Client: An arginine on one of the target's helices hydrogen-bonds to both backbone and side chain of our starting minibinder. The target is adenylate kinase from an unclassified Candidatus Omnitrophota bacterium.

Target: MNIILLGPPGAGKGTQSKQLAKSLNLPHISTGDILRENVKLDTELGRKAKDYMNKGGLVPDELVTKMLNSRLGLPDTKKGFILDGYPRNISQAKTLDSILSQRNIKIDTVIYLDSSDGVIIQRLSGRLVCRSCNMLFHKINMPPKKTMVCDACGGQLYQRDDDKEETIKNRLIVYKNEVSSLLDYYKNKGSLLKVSADGQANDVLKEIIELVKGLNDPSKV

Starting binder: MSKVTMITFRTVKAKYDGKMRYFLVFQDDKDNSVAIEVKSEEELEEKLEEVRKEALKKAMKTLKGTEIYEELEKSLKNGIVFVSEQ

Folding the sequences together gives this model.
Amino acid sequence: MNIILLGPPGAGKGTQSKQLAKSLNLPHISTGDILRENVKLDTELGRKAKDYMNKGGLVPDELVTKMLNSRLGLPDTKKGFILDGYPRNISQAKTLDSILSQRNIKIDTVIYLDSSDGVIIQRLSGRLVCRSCNMLFHKINMPPKKTMVCDACGGQLYQRDDDKEETIKNRLIVYKNEVSSLLDYYKNKGSLLKVSADGQANDVLKEIIELVKGLNDPSKV
Amino acid sequence: MSKVTMITFRTVKAKYDGKMRYFLVFQDDKDNSVAIEVKSEEELEEKLEEVRKEALKKAMKTLKGTEIYEELEKSLKNGIVFVSEQ
């Protein structure tokens, strides 16, 4: 089962994708993790990436595409994978389809975490992060016991600069502009499923798992 | 583990509320992003060229104080930027 998670900022996409991968016993794949691993392991592609970095240049998308293709050829992806943070636009979606087609596989489901603007703004503008342990709080939805103090470690809480309201509005404008064509692309391929992400994270995860397992019920092991 | 972060840099032209709006977007692989609005398509292209040439150092100075910009490296239109730490 090959799955993509999409969602606006504040929809909980990163958390949901990791928990879904754990629940389905599938690898969680992101292009950032792939790049870090190739650099750490000093692979041929990792050495090419370091060469661009050492010259003060940008690593081209083509190199990351090759790393993604190599990652999807590993044995742990045989039963499927959860792809997170890629694609972000229609050009990347077409590139991904080309990679998968060469392997005689395709994306089975694209799950869009659908959150209303009001919920996104409320979630992000109220979000607090512990500087020491990165535990998440919310001024209203999940407040710390003591104002601006982490319940777990006693560290100082802070609001990220990219969670300030002015920045959130720009992030939403950009996201909505980019995602609409991407959603249409996957809708036209018949693989798009929308899930409301306005509810509690555990309830959203249960709904995603049930939808994915419902797609697999007629399949033989 | 090295603290390498993939940061992408791209331009966005968005129609919103009947007006065209223009953004430089920095985005990491951890769902952090900053969208910096510019006044026009010409300014967007000018800022992109500035970033390509020498602007990463200048952008880092101008944008310090944000988590995403501390990890920024060179970026170019839909390119990929790496930040390596010990």
């Amino acid at each position: 089962m090959n799955i993509i998670l999409l969602g606006p900022p504040g929809a909980g996409k990163g958390t949901q994708s990791k928990q879904l991968a754990k629940s389905l016993n599938l690898p969680h794949i992101s292009t950032g993790d792939i790049l870090r691993e190739n650099v750490k392991l000093d692979t041929e592609l990792g050495r090419k990436a370091k060469d661009y970095m050492n010259k003060g240049g940008l690593v081209p998308d083509e190199l990351v595409t090759k790393m993604l293709n190599s990652r999807l050829g590993l044995p742990d992806t045989k039963k499927g994978f959860i792809l997170d943070g890629y694609p972000r636009n229609i050009s990347q979606a077409k590139t991904l389809d080309s990679i998968l087609s060469q392997r005689n596989i395709k994306i089975d489901t694209v799950i869009y975490l659908d959150s209303s603007d009001g919920v996104i703004i409320q979630r992000l503008s109220g979000r607090l992060v512990c500087r020491s342990c990165n535990m998440l709080f919310h001024k209203i939805n999940m407040p710390p016991k003591k104002t601006m103090v982490c319940d777990a470690c006693g560290g100082q809480l802070y609001q990220r600069d990219d969670d300030k309201e002015e920045t959130i509005k720009n992030r939403l404008i950009v996201y909505k502009n980019e995602v609409s064509s991407l959603l249409d692309y996957y809708k036209n391929k018949g693989s798009l499923l929308k899930v409301s992400a306005d509810g509690q994270a555990n309830d959203v995860l249960k709904e995603i798992i049930e939808l994915v397992k419902g797609l697999n019920d007629p399949s033989k092991v | 583990m090295s603290k390498v972060t993939m940061i992408t840099f791209r331009t966005v032209k968005a129609k919103y509320d009947g007006k065209m709006r223009y953004f430089l977007v920095f985005q990491d692989d951890k769902d952090n992003s900053v969208a910096i609005e510019v006044k026009s398509e010409e300014e967007l292209e000018e800022k992109l060229e500035e970033v390509r040439k020498e602007a990463l150092k200048k952008a880092m100075k101008t944008l310090k104080g944000t988590e995403i910009y501390e990890e920024l490296e060179k970026s170019l239109k839909n390119g990929i930027v790496f930040v390596s730490e010990q």

Consultant: That is the target's R171. Every structure and binding outcome here is a computed prediction, not a measurement.

Client: The binder's S33, on strand 3, hydrogen-bonds to that arginine. Does S33A strengthen or weaken the complex?

Consultant: It is predicted to weaken it. Alanine only grazes the target's D162 and R171, so losing the hydroxyl's bond is the likely cost. The starting design remains the current lead.

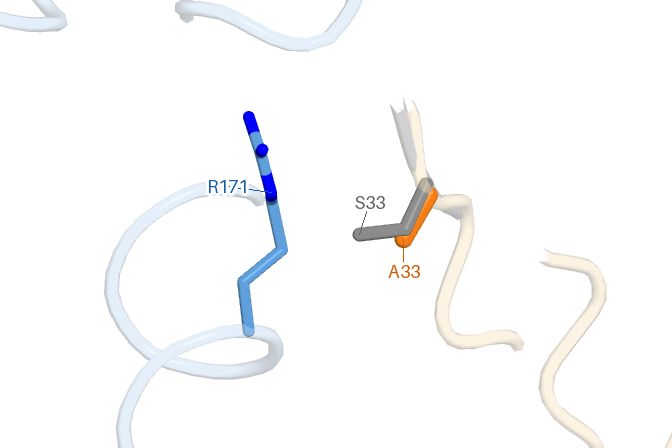
S33A beside target R171, with the old side chain gray, the new one orange and target residues blue. In every panel, a dashed line is a polar contact in that particular model; only those that persist from model to model count as bonds in the text.

Client: Our loop residue N78 has no lasting target contact. What's the outcome of N78D?

Consultant: No meaningful shift is predicted. Aspartate finds no partner either, and although binder S84 gains backbone bonds to target V59 and D61, the substitution is not kept.

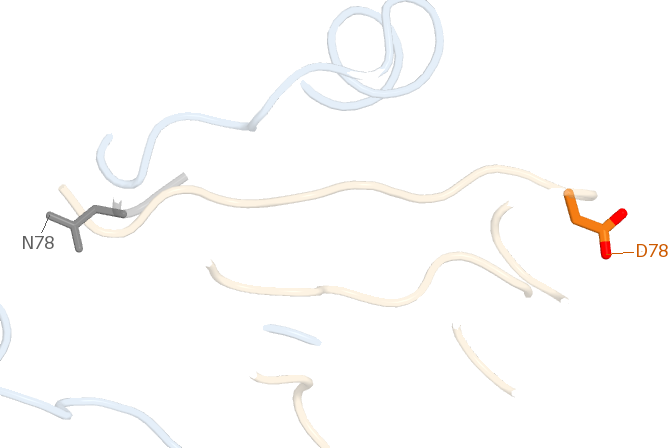
N78D, with the old binder laid onto the new pose and no target residue near enough to draw.

Client: Our I80, on strand 4, also lacks a steady contact. Would I80E bind any differently?

Consultant: Yes, more strongly, by prediction. Glutamate forms a salt bridge with target K50 and rests against M53. Nearby, binder F82 gains contact with target V39 and K50, and binder V83 with L58, suggesting the whole strand seats better. This becomes the current lead.

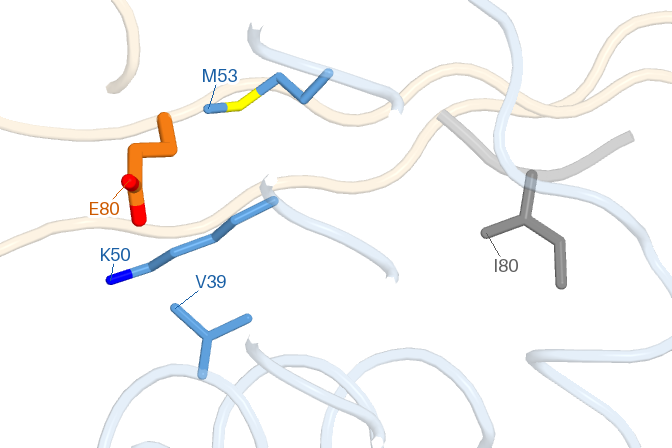
I80E with target V39, K50 and M53, the old binder laid onto the new pose.

Client: Our loop residue T66 leans on target D162. Does T66I damage binding?

Consultant: It does; predicted binding suffers. Isoleucine loses that contact, and binder G65, E67 and E70 lose their links to target D161, R160 and Y158, respectively. A larger, nonpolar side chain probably fits this polar patch poorly. T66 stays.

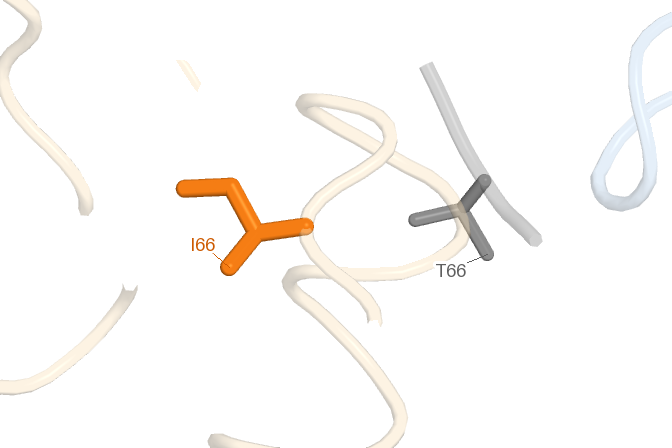
T66I, with the old binder overlaid on the new pose and no target residue within drawing range.

Client: With I80E in place, our S33 bonds to target R171 through backbone. Does S33A strengthen the hold in this setting?

Consultant: Yes, modelled binding strengthens. Alanine keeps the backbone bond and nestles against R171, although our E80 loses its salt bridge to K50. The hydroxyl appears dispensable here, which may explain the contrast with the first step. The current lead is now S33A/I80E.

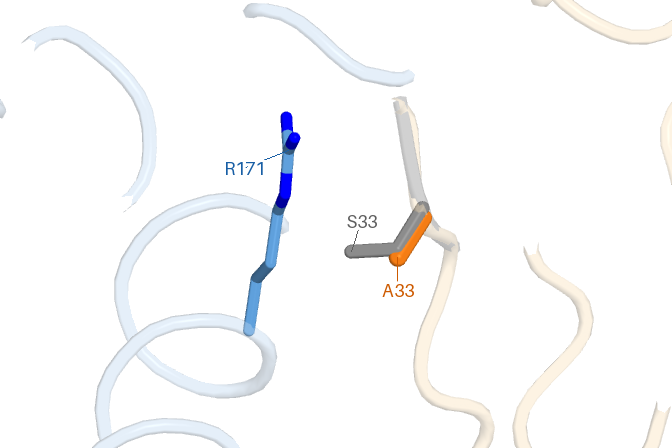
S33A in the I80E background, beside target R171.

Client: Our E37, on strand 3, only brushes target N170. Does E37N cost us anything?

Consultant: Yes, a great deal of predicted binding, so E37 stays. Asparagine brushes N170 too, but binder R21 loses its hydrogen bond there, while our A33 and A35 lose packing against R171 and V174. The damage looks indirect.

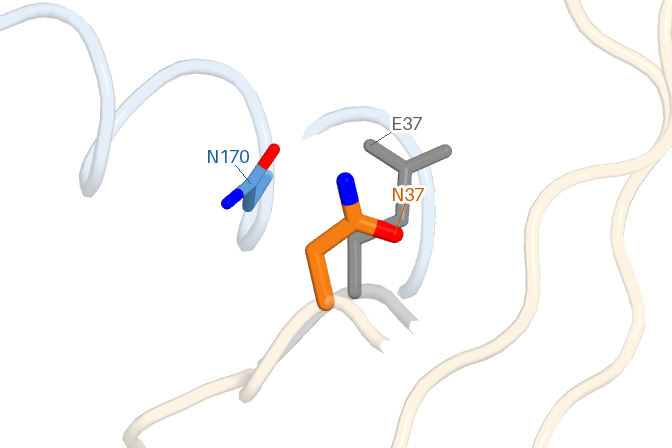
E37N beside target N170.

Client: In the current lead, our E80 lies against target M53. Does E80H strengthen or weaken the complex?

Consultant: It weakens it sharply in the prediction and is dropped. Histidine meets target D61 instead, and binder G65, T66 and E67 lose contacts with D161 and D162. The disturbance seems to reach well beyond strand 4.

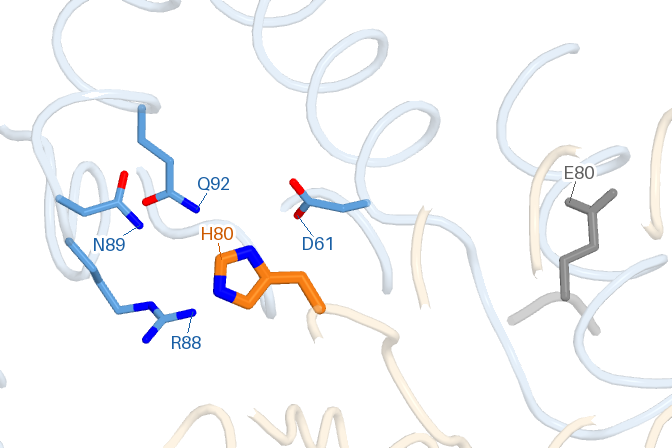
E80H with target D61, R88, N89 and Q92, the old binder laid onto the new pose.

Client: Back to our E37 and its glancing contact with target N170. What's the outcome of E37H?

Consultant: A predicted reduction, so the lead is unchanged. Histidine also skims N170, and again our R21 loses its bond and A33 its packing. Perhaps glutamate's charge positions R21 in a way neither replacement can.

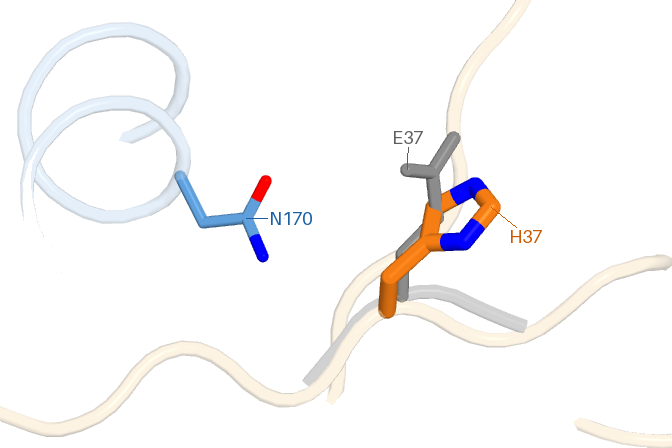
E37H beside target N170.

Client: Our R10, on strand 1, packs and forms a salt bridge with target E178, but sits near the positive R88. Would R10T bind any differently?

Consultant: Yes, far more weakly, as modelled. Threonine touches target P9, and the binder adopts a different pose. The long, positive side chain probably anchors the orientation, outweighing any repulsion from R88. We keep R10.

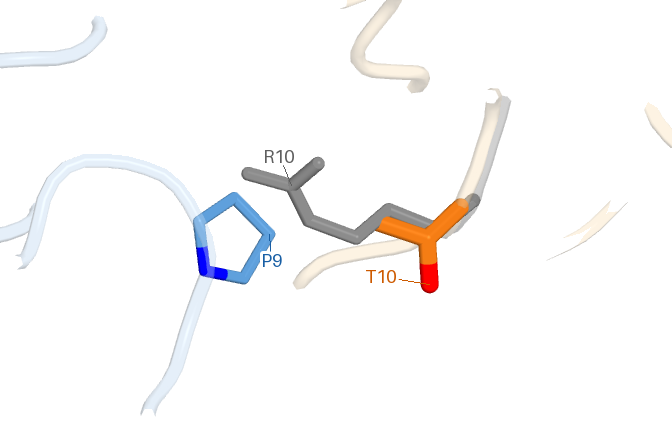
R10T with target P9, the old binder laid onto the new pose.

Client: E80L puts leucine where our glutamate meets target M53. Does that damage binding?

Consultant: It does; predicted binding suffers badly. Leucine might seem a natural neighbor for methionine, yet it makes no steady contact, and our A33 and A35 lose packing against R171 and V174. Hydrophobicity is apparently not enough, and E80 stays.

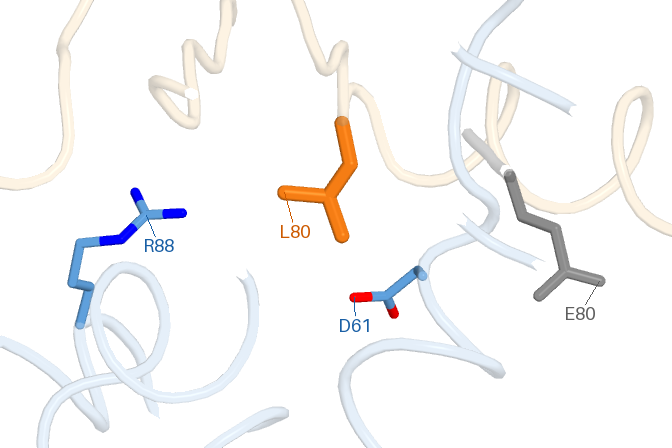
E80L with target D61 and R88, the old binder laid onto the new pose.

Client: Our F82, on strand 4, sits among target L35, V39, A49, K50, M53 and V59. Does F82I strengthen the hold?

Consultant: No, expected binding stays roughly where it was. Isoleucine still reaches L35, M53 and V59, while binder V4 picks up V39. A smaller hydrophobic group may therefore suffice, though the lead retains F82.

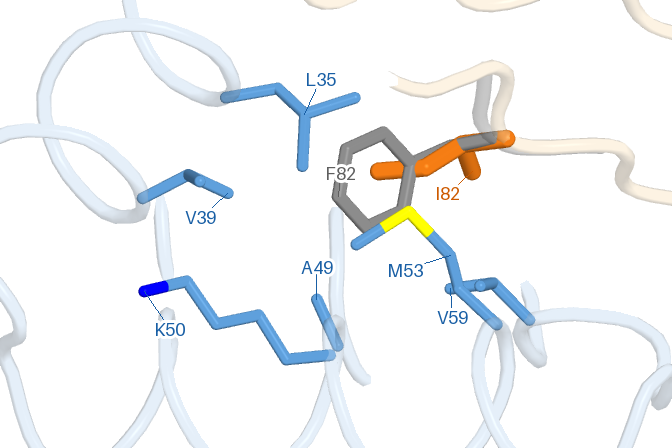
F82I among target L35, V39, A49, K50, M53 and V59.

Client: E80Q keeps the shape of our glutamate against target M53 but removes its charge. Does that cost us anything?

Consultant: Yes, the predicted loss is large. Glutamine has no stable partner, the pose shifts, and binder V4 and R21 lose hydrogen bonds to target R36 and N170. That points to the charge mattering, even though the current lead lacks the K50 salt bridge. Glutamate stays.

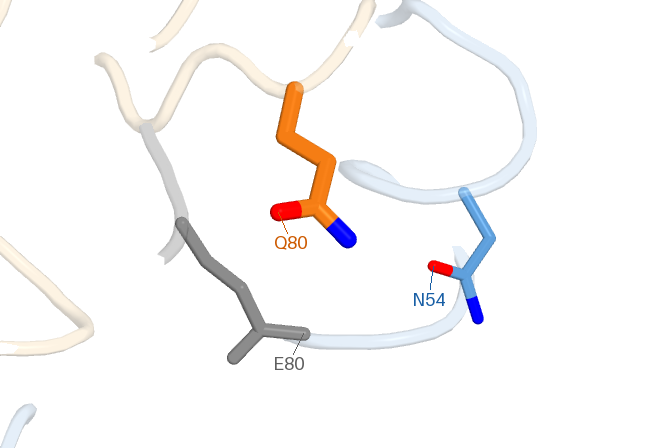
E80Q with target N54, the old binder laid onto the new pose.

Client: Does E80M, replacing that same contact with target M53, strengthen or weaken the complex?

Consultant: It is predicted to weaken it greatly and is not kept. The binder cannot be placed reliably, so there are no trustworthy contacts to explain the loss.

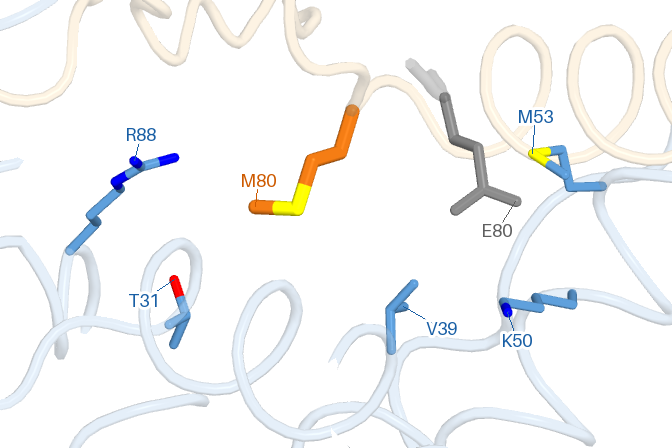
E80M laid onto the earlier design's pose, with target T31, V39, K50, M53 and R88.

Client: Our M6, on strand 1, touches target L35 and V64. What's the outcome of M6F?

Consultant: A predicted improvement. Phenylalanine keeps both contacts and adds target G32. A rigid ring plausibly fills the space over glycine better, enough to offset our A33 losing its R171 packing and our D29 nearing the target's negative D33. M6F joins the current lead.

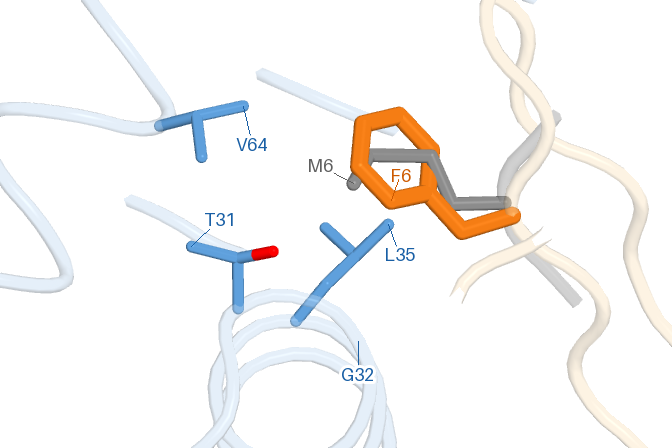
M6F with target T31, G32, L35 and V64.

Client: Our V81, on strand 4, scarcely reaches target M53. Would V81Y bind any differently?

Consultant: Yes, far more weakly, according to the prediction. Tyrosine makes the same marginal contact, so the contacts don't explain this step. V81 stays.

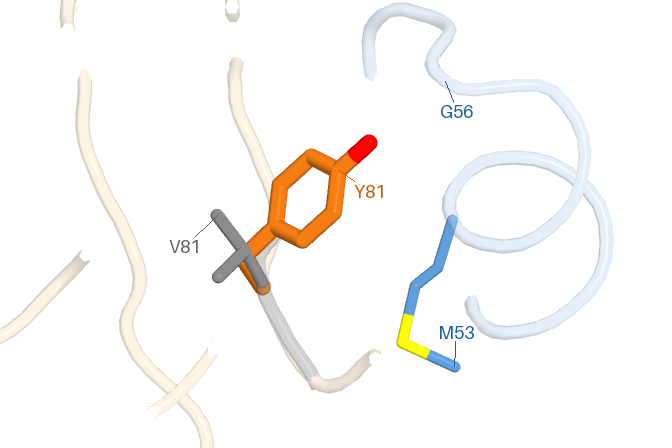
V81Y with target M53 and G56.

Client: Which design comes out best overall?

Consultant: M6F/S33A/I80E, with a confidently modelled interface and far better predicted binding than the start.

Its sequence: MSKVTFITFRTVKAKYDGKMRYFLVFQDDKDNAVAIEVKSEEELEEKLEEVRKEALKKAMKTLKGTEIYEELEKSLKNGEVFVSEQ

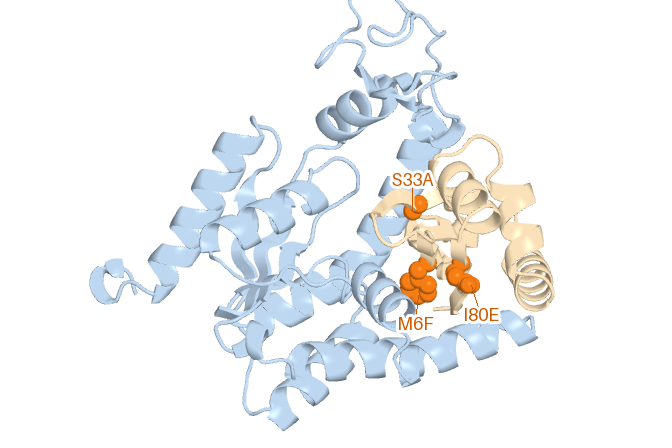
The final complex, with the target pale blue, the binder pale orange and the side chains changed by M6F/S33A/I80E as orange spheres.

Client: So what does this target want from a binder?

Consultant: The predictions favor hydrophobic side chains against the target's L35, M53, V59 and V64. That means phenylalanine at binder position 6, and phenylalanine or isoleucine at 82. Our V12, F23, V25 and A35 cover another patch around target V174, though none of them is varied here.

Around that packing, they favor arginine at binder position 10 to pair with target E178, and threonine at 66, whose neighbors engage the target from Y158 to D162. Glutamate is preferred at our positions 80 and 37, despite modest direct contacts. Alanine at 33, facing target R171, helps only with E80 present.

They disfavor removing the charge at binder positions 10, 37 or 80, and placing isoleucine at 66 or tyrosine at 81. A side chain that hardly meets the target is not necessarily free to change.